# Reshaping a minibinder for a YdhG-like protein

The starting design is an 88-residue helical minibinder that rests its first and third helices against a YdhG-like domain-containing protein from Alphaproteobacteria.

Target: MGKTVDDYISGLPAWQASAAQALRADILATGEVVEAMKWGHPVFEAGGPVCLIKAFPKWMTFGFWRGVELKDLDARLGGDNPKMAFIKLSEGEAISAADVARLVRAGVALNREKGDPLKAK

Starting design: MSRYEREVREYIEDLREVHAEDRRQMLELGNPRLIREFRQLARRFERYERRARRALRRGDRRRVKHYINRMENVLENVLVLLFEIPEQ

Modelled complex:
Amino acid sequence: MGKTVDDYISGLPAWQASAAQALRADILATGEVVEAMKWGHPVFEAGGPVCLIKAFPKWMTFGFWRGVELKDLDARLGGDNPKMAFIKLSEGEAISAADVARLVRAGVALNREKGDPLKAK
Amino acid sequence: MSRYEREVREYIEDLREVHAEDRRQMLELGNPRLIREFRQLARRFERYERRARRALRRGDRRRVKHYINRMENVLENVLVLLFEIPEQ
């Protein structure tokens, strides 16, 4: 069958697997999103994609489809995409469960208000 | 070569490996629009890499950090581009 989020995490180096599992747990703890695998990466959805996890060689990316609109909530959101923004985590860095929940809930609220970000007119 | 310079060179090579994997994936998918957009991002990545390496040779750590950040942003945008492919 298809690759699962568990499969994705199990294939990561130790520190990235730990970071991804911690983010995943905090994201799901909101009770507002459903996890899926899209194009080989964990995606969390509520009325469309909300956020994703991607391991790069020396960092983890925690990205939000409507992340530019969320920058006032968390200064770590950056990048140069017109709609998405990303938090980059190096080994030893973490995002608190409260911050994760705040961002995820805000992203879900934006999808509820504005619709699926991939289907924007 | 200093420890700083060696570590930056190794990191740039790590970013190049991601870029190479992205290129293979985009070509394998075979979507002409996706490939066209990827090539625009790839040109930016390669330009920023050249600028980062030049800044490194000049000892300009601020510009090294700037252009490495730009390379990372390109890799994130390639990821965004992939998610725009319609599901089967």

Helix 1 lies along target residues F56, P57, K58 and W59. Helix 3 crosses the target's strands, running from K88 toward a hydrophobic patch around W39, L52 and W65. The structures and the effects of all swaps come from computer predictions, not measurements.

Each mutant is compared with the parent, the best design so far. Swapped positions always belong to the binder.

## 1. Position 83

Q: Should I prioritize F to V at position 83, where the ring touches target K38, W39, V43, L52 and W65?

A: Yes, predicted binding rises, and this becomes the parent. Valine keeps target W39, L52 and W65, adds M84 and makes a backbone hydrogen bond to W65. Binder Y11 also gains target P57. The patch may suit an aliphatic side chain better than a rigid ring.

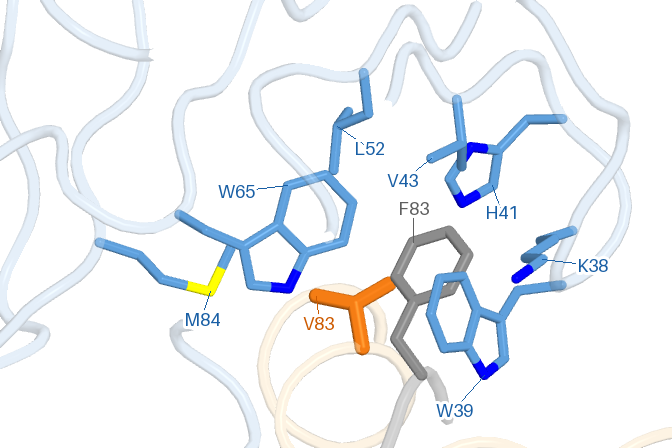
F to V at position 83 (old side chain gray, new orange), with target residues including W39, L52 and W65 in blue. Each close-up shows one of several predicted models, with close polar atoms joined by dashes; the description keeps to bonds found in a majority of the models.

## 2. Positions 72, 82 and 86

Q: Is there a penalty for E to R at position 72, L to Q at 82 and P to L at 86? The old residues touch target W59 and K88, W39, and L118, respectively.

A: None is predicted, and no bonus, so the parent stays. R72 loses the salt bridge to target K88 but still touches it. Q82 lets go of target W39 while L86 picks it up, perhaps compensating.

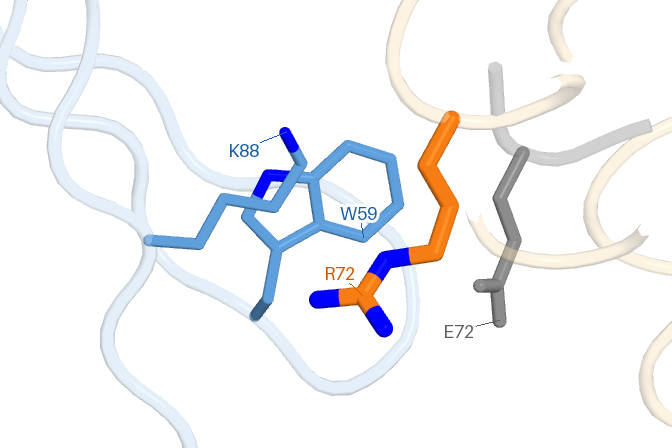
E to R at position 72, beside target W59 and K88.

## 3. Positions 11, 82 and 87

Q: Would Y to W at position 11, L to K at 82 and E to Q at 87 be preferred? On the target, Y11 touches P57 and K58, L82 touches W39, and E87 touches K38 and W39.

A: No, the parent is predicted to bind better. Q87 keeps its contacts, but W11 loses target P57 and K82 brings a positive charge near target K54. Either could contribute.

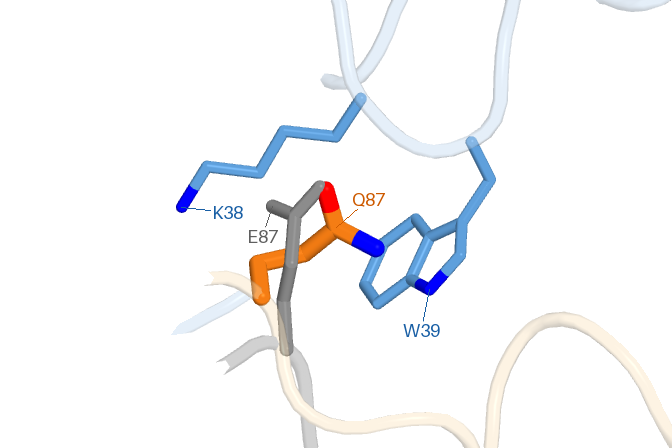
E to Q at position 87, beside target K38 and W39.

## 4. Positions 79, 86 and 87

Q: Do L to Y at position 79, P to N at 86 and E to V at 87 deserve priority? L79 sits against target H41, K54 and F56, while the other two cover target L118, K38 and W39.

A: No, predicted binding falls sharply. Y79 hydrogen-bonds to target H41 and touches L52 but leaves K54 and F56. N86 meets target W39, and V87 target L118. Tyrosine may fit leucine's space poorly, though its effect is not isolated.

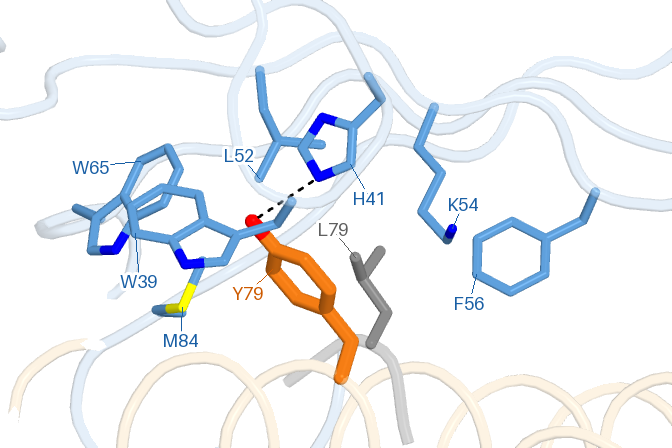
L to Y at position 79, among target H41, L52, K54 and F56.

## 5. Positions 15, 76 and 86

Q: Is there a cost to L to I at position 15, E to Y at 76 and P to K at 86? L15 touches target P57 and P86 target L118. E76 hydrogen-bonds to target W59 and pairs with K88.

A: Yes, a large predicted one. I15 moves to target W59, K86 meets target W39, and Y76 gains target F56, T61 and F86. The salt bridge disappears and binder Y11 leaves target P57, suggesting that the new contacts come at the expense of the overall fit.

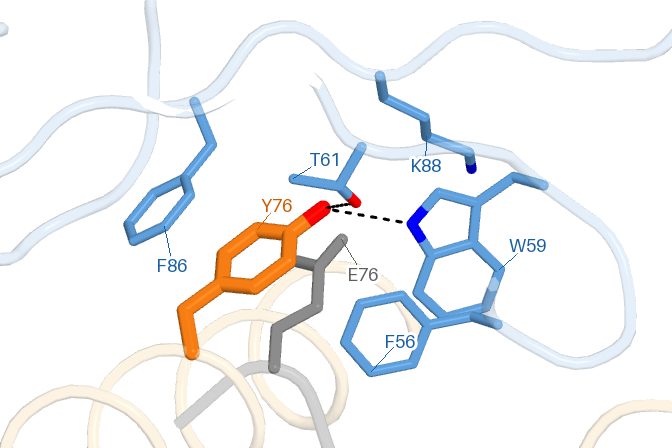
E to Y at position 76, among target F56, W59, T61 and F86.

## 6. Positions 11, 15 and 76

Q: Would Y to F at position 11, L to M at 15 and E to L at 76 beat the parent? Y11 and L15 share target P57, Y11 also touches target K58, and E76 engages target W59 and K88.

A: No, neither is predicted to bind better. F11 keeps target P57 and K58 and, like M15, reaches target W59. L76 rests on target F86. The glutamate's salt bridge appears replaceable.

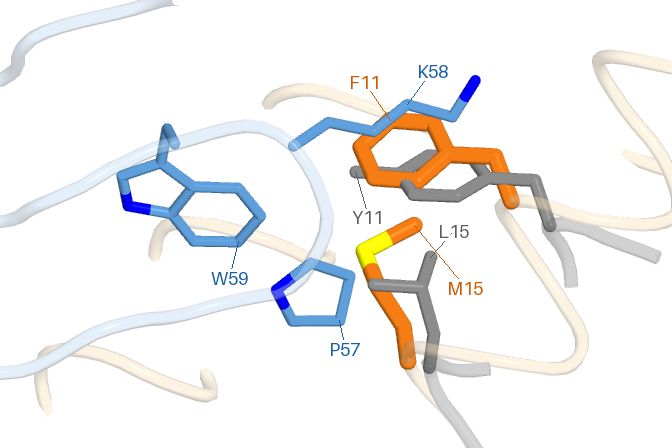
Y to F at position 11 and L to M at 15, beside target P57, K58 and W59.

## 7. Positions 73, 76 and 85

Q: Should I prioritize N to P at position 73, E to K at 76 and I to L at 85? N73 has no lasting contact, E76 engages target W59 and K88, and I85 grazes target W39.

A: There is no particular reason to, as predicted binding holds level. K76 pairs with target D80 and touches F86, while P73 and L85 make little or no contact. One salt bridge may stand in for another.

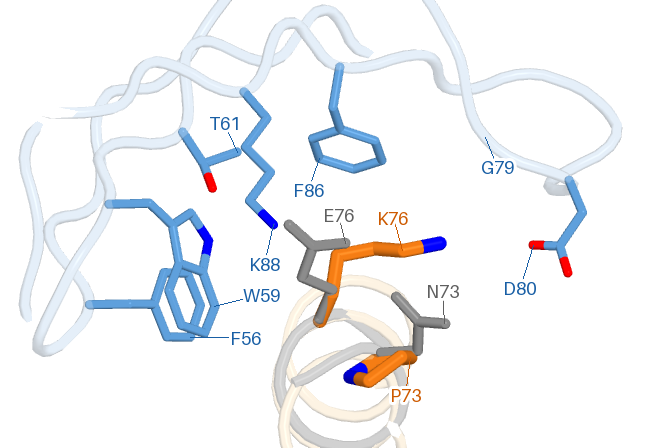
E to K at position 76 and N to P at 73, near target D80, F86 and K88.

## 8. Positions 40, 72 and 76

Q: Any penalty from Q to R at position 40, E to Q at 72 and E to L at 76? Q40 makes no stable contact, while both glutamates touch target W59 and pair with K88.

A: None: the prediction is a bonus, and this becomes the parent. Q72 keeps target W59 and hydrogen-bonds to K88, L76 meets target F86, and R40 stays free. Binder Y11 gains a hydrogen bond to the backbone of target P57. Uncharged side chains may suit this aromatic surface, but no single swap can take the credit.

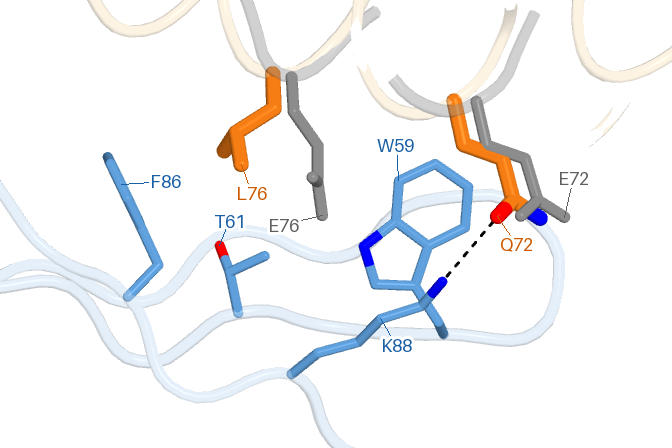
E to L at position 76 and E to Q at 72, beside target W59, F86 and K88.

## 9. Positions 15, 76 and 86

Q: Would L to K at position 15, L to N at 76 and P to A at 86 be preferred? The old residues touch target P57, F86 and, faintly, L118, respectively.

A: No, the parent is expected to bind far better. N76 keeps target F86 and A86 meets target W39. K15 lands on target W59 near K88, where like charges probably repel, and binder Y11 loses target P57 and K58.

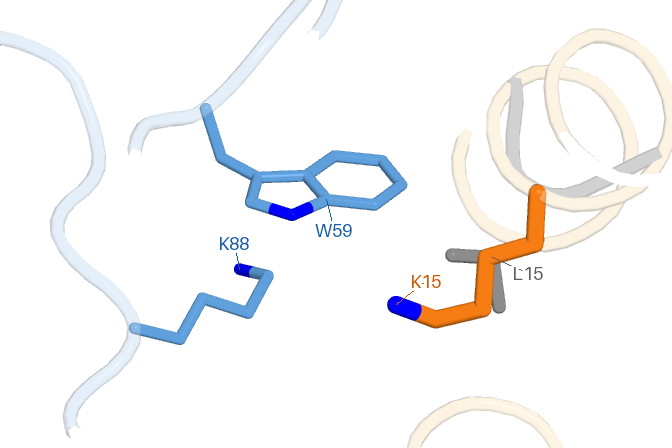
L to K at position 15 near target W59 and K88, with the old binder overlaid on the new pose.

## 10. Positions 15, 79 and 84

Q: Are L to F at position 15, L to V at 79 and E to D at 84 worth prioritizing? L15 touches target P57, L79 spans target H41, K54 and F56, and E84 hydrogen-bonds to target N81.

A: No, computed binding drops steeply. F15 shifts to target W59, V79 keeps only target K54, and D84 merely brushes target L118. Binder Y11 loses target P57 too. The two shortened side chains may lack the necessary reach.

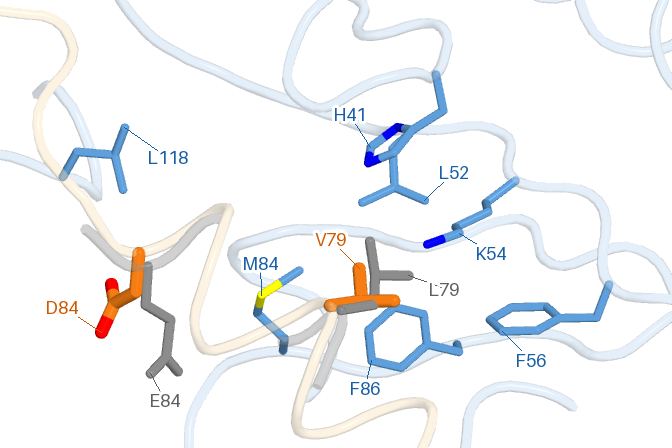
L to V at position 79 and E to D at 84, with target H41, K54, F56 and L118.

## 11. Positions 11, 18 and 86

Q: Any penalty from Y to L at position 11, V to Y at 18 and P to L at 86? Y11 holds target P57 and K58, V18 touches target F56 and P57, and P86 grazes target L118.

A: Yes, a heavy one is predicted. Y18 adds a hydrogen bond to target K54 and L86 reaches target W39, but L11 keeps only target K58. Losing the ring against target P57 may outweigh the additions.

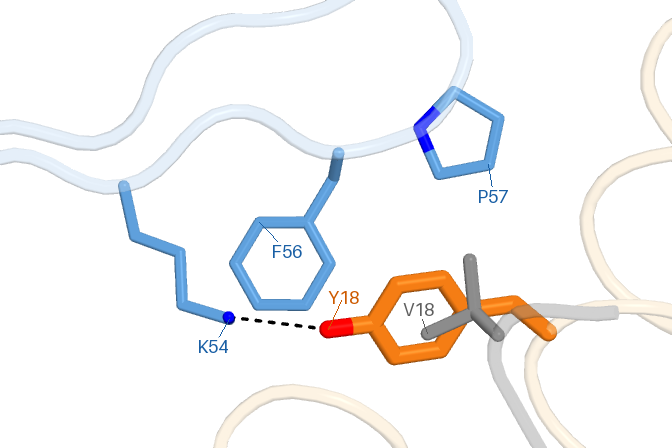
V to Y at position 18, beside target K54, F56 and P57.

## 12. Positions 11, 15 and 76

Q: Would Y to E at position 11, L to F at 15 and L to M at 76 beat the parent? The first two cover target P57 and K58 between them, and L76 touches target F86.

A: No, modelled binding strongly favors the parent. F15 adds target W59 and M76 adds target F56 and T61, yet E11 loses target P57. Again, extra contacts do not seem to replace that one.

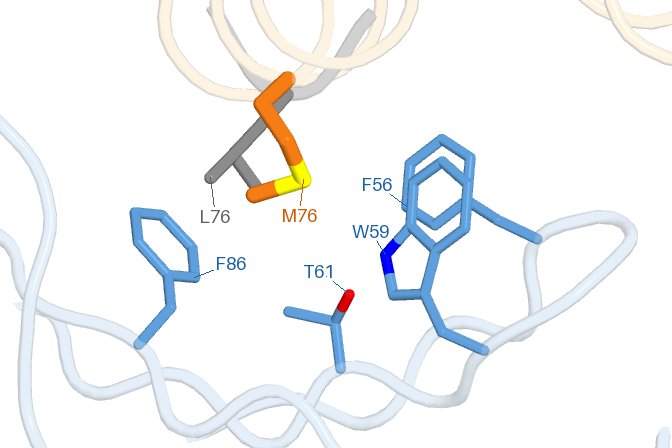
L to M at position 76, among target F56, W59, T61 and F86.

## 13. Position 72

Q: Should I prioritize Q to W at position 72, where glutamine touches target W59 and hydrogen-bonds to K88?

A: No, predicted binding falls. W72 lies against target F56, W59 and K88 without the hydrogen bond. Binder Y11 moves from target P57 and K58 to W59 and K88, so the bulky ring may disturb how helix 1 sits.

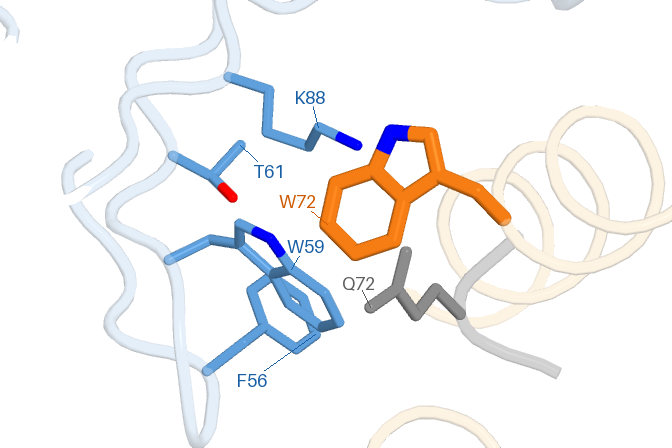
Q to W at position 72, beside target F56, W59 and K88.

## 14. Position 72

Q: Does Q to M at position 72, replacing the same contact with target W59 and K88, carry a penalty?

A: Yes, a large computed one. M72 touches both residues but loses the hydrogen bond, and binder Y11 and L15 leave target P57. Since methionine is close to glutamine in size, the polar tip probably matters.

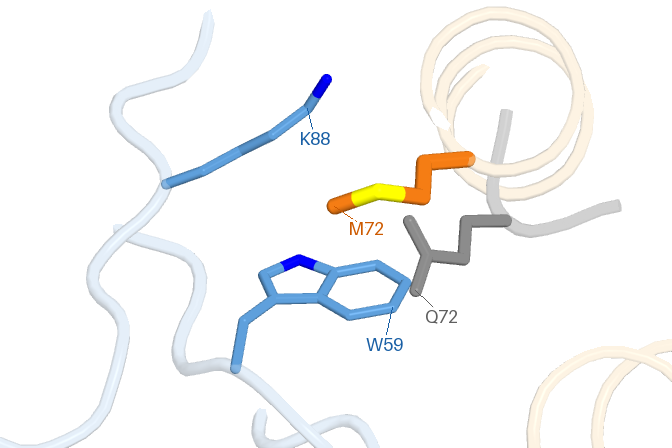
Q to M at position 72, beside target W59 and K88.

## 15. Positions 29, 76 and 83

Q: Would L to E at position 29, L to V at 76 and V to M at 83 be preferred? L29 has no persistent contact, L76 touches target F86, and V83 meets target W39, W65 and M84.

A: Yes, this mutant is predicted to bind better and becomes the parent. E29 stays free and V76 keeps target F86. M83 adds target L52, though the backbone hydrogen bond to W65 goes. Flexible methionine may fill the patch more fully, but the three effects cannot be separated.

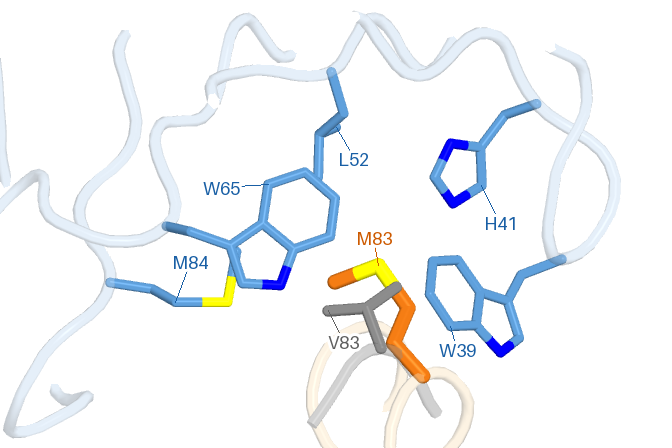
V to M at position 83, among target W39, L52, W65 and M84.

## 16. Position 14

Q: Does D to Y at position 14, where aspartate touches target P57, deserve priority?

A: No, predicted binding falls greatly. Y14 covers target P57 and K58, while binder Y11 and L15 both lose P57. The new ring seems to displace its neighbors.

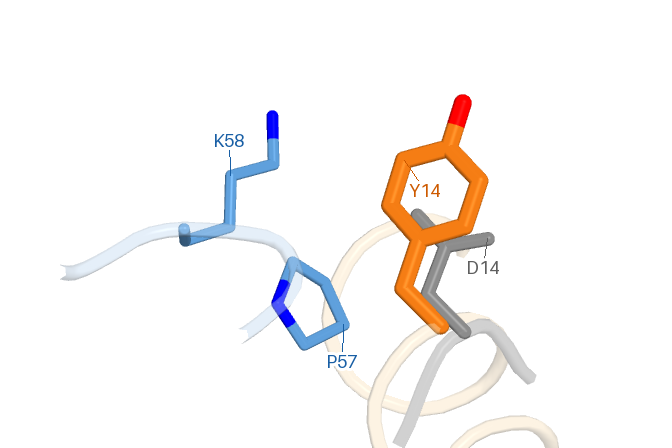
D to Y at position 14, beside target P57 and K58.

## 17. Position 72

Q: Any penalty from Q to R at position 72, where glutamine rests on target W59 and hydrogen-bonds to K88?

A: None is predicted, nor any bonus, so the parent stays. R72 keeps target W59, and binder N73 gains a hydrogen bond to target K88, possibly replacing the lost one.

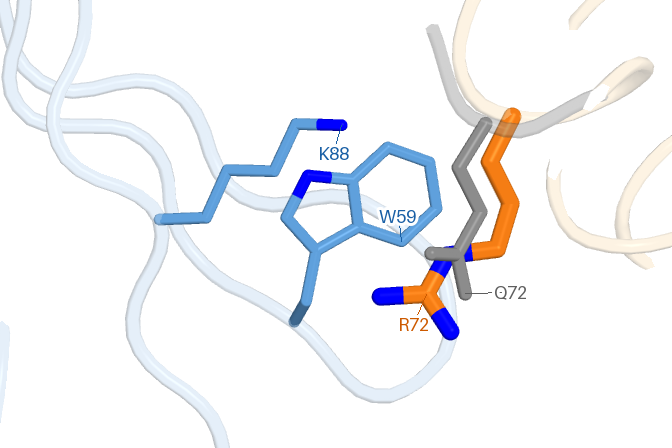
Q to R at position 72, beside target W59 and K88.

## What this target wants

The best design is mutant 15, which also inherits from mutants 1 and 8: MSRYEREVREYIEDLREVHAEDRRQMLEEGNPRLIREFRRLARRFERYERRARRALRRGDRRRVKHYINRMQNVLVNVLVLLMEIPEQ

Relative to the start, it carries L to E at position 29, Q to R at 40, E to Q at 72, E to V at 76 and F to M at 83. It is predicted to bind far better, with a confidently modelled interface.

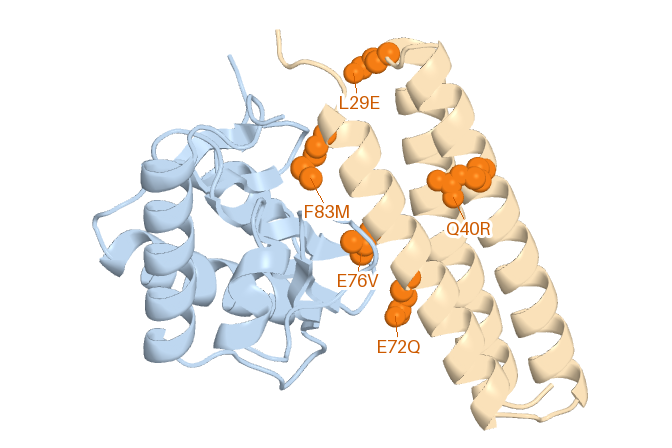
The final complex, with the target pale blue, the binder pale orange and side chains that differ from the start as orange spheres.

On helix 1, the predictions favor tyrosine at position 11 against target P57 and K58, supported by binder D14, L15 and V18. Phenylalanine at 11 is tolerated in one combination. Every mutant that loses the contact between position 11 and target P57 fares worse, even when the swap lies elsewhere.

On helix 3, they favor a polar side chain such as glutamine at 72, beside target W59 and K88, and valine or leucine at 76, against target F86. Leucine at 79 suits target K54 and F56, and valine or methionine at 83 suits the target's W39, L52, W65 and M84 patch. The preferences at 76 and 79, and for methionine at 83, rest on combined swaps.

The predictions argue against tyrosine at 14 and tryptophan or methionine at 72. Less certainly, they disfavor resizing L79 or placing lysine at 15 or 82, near the target's own lysines. Above all, they disfavor added contacts that pull helix 1 away from target P57.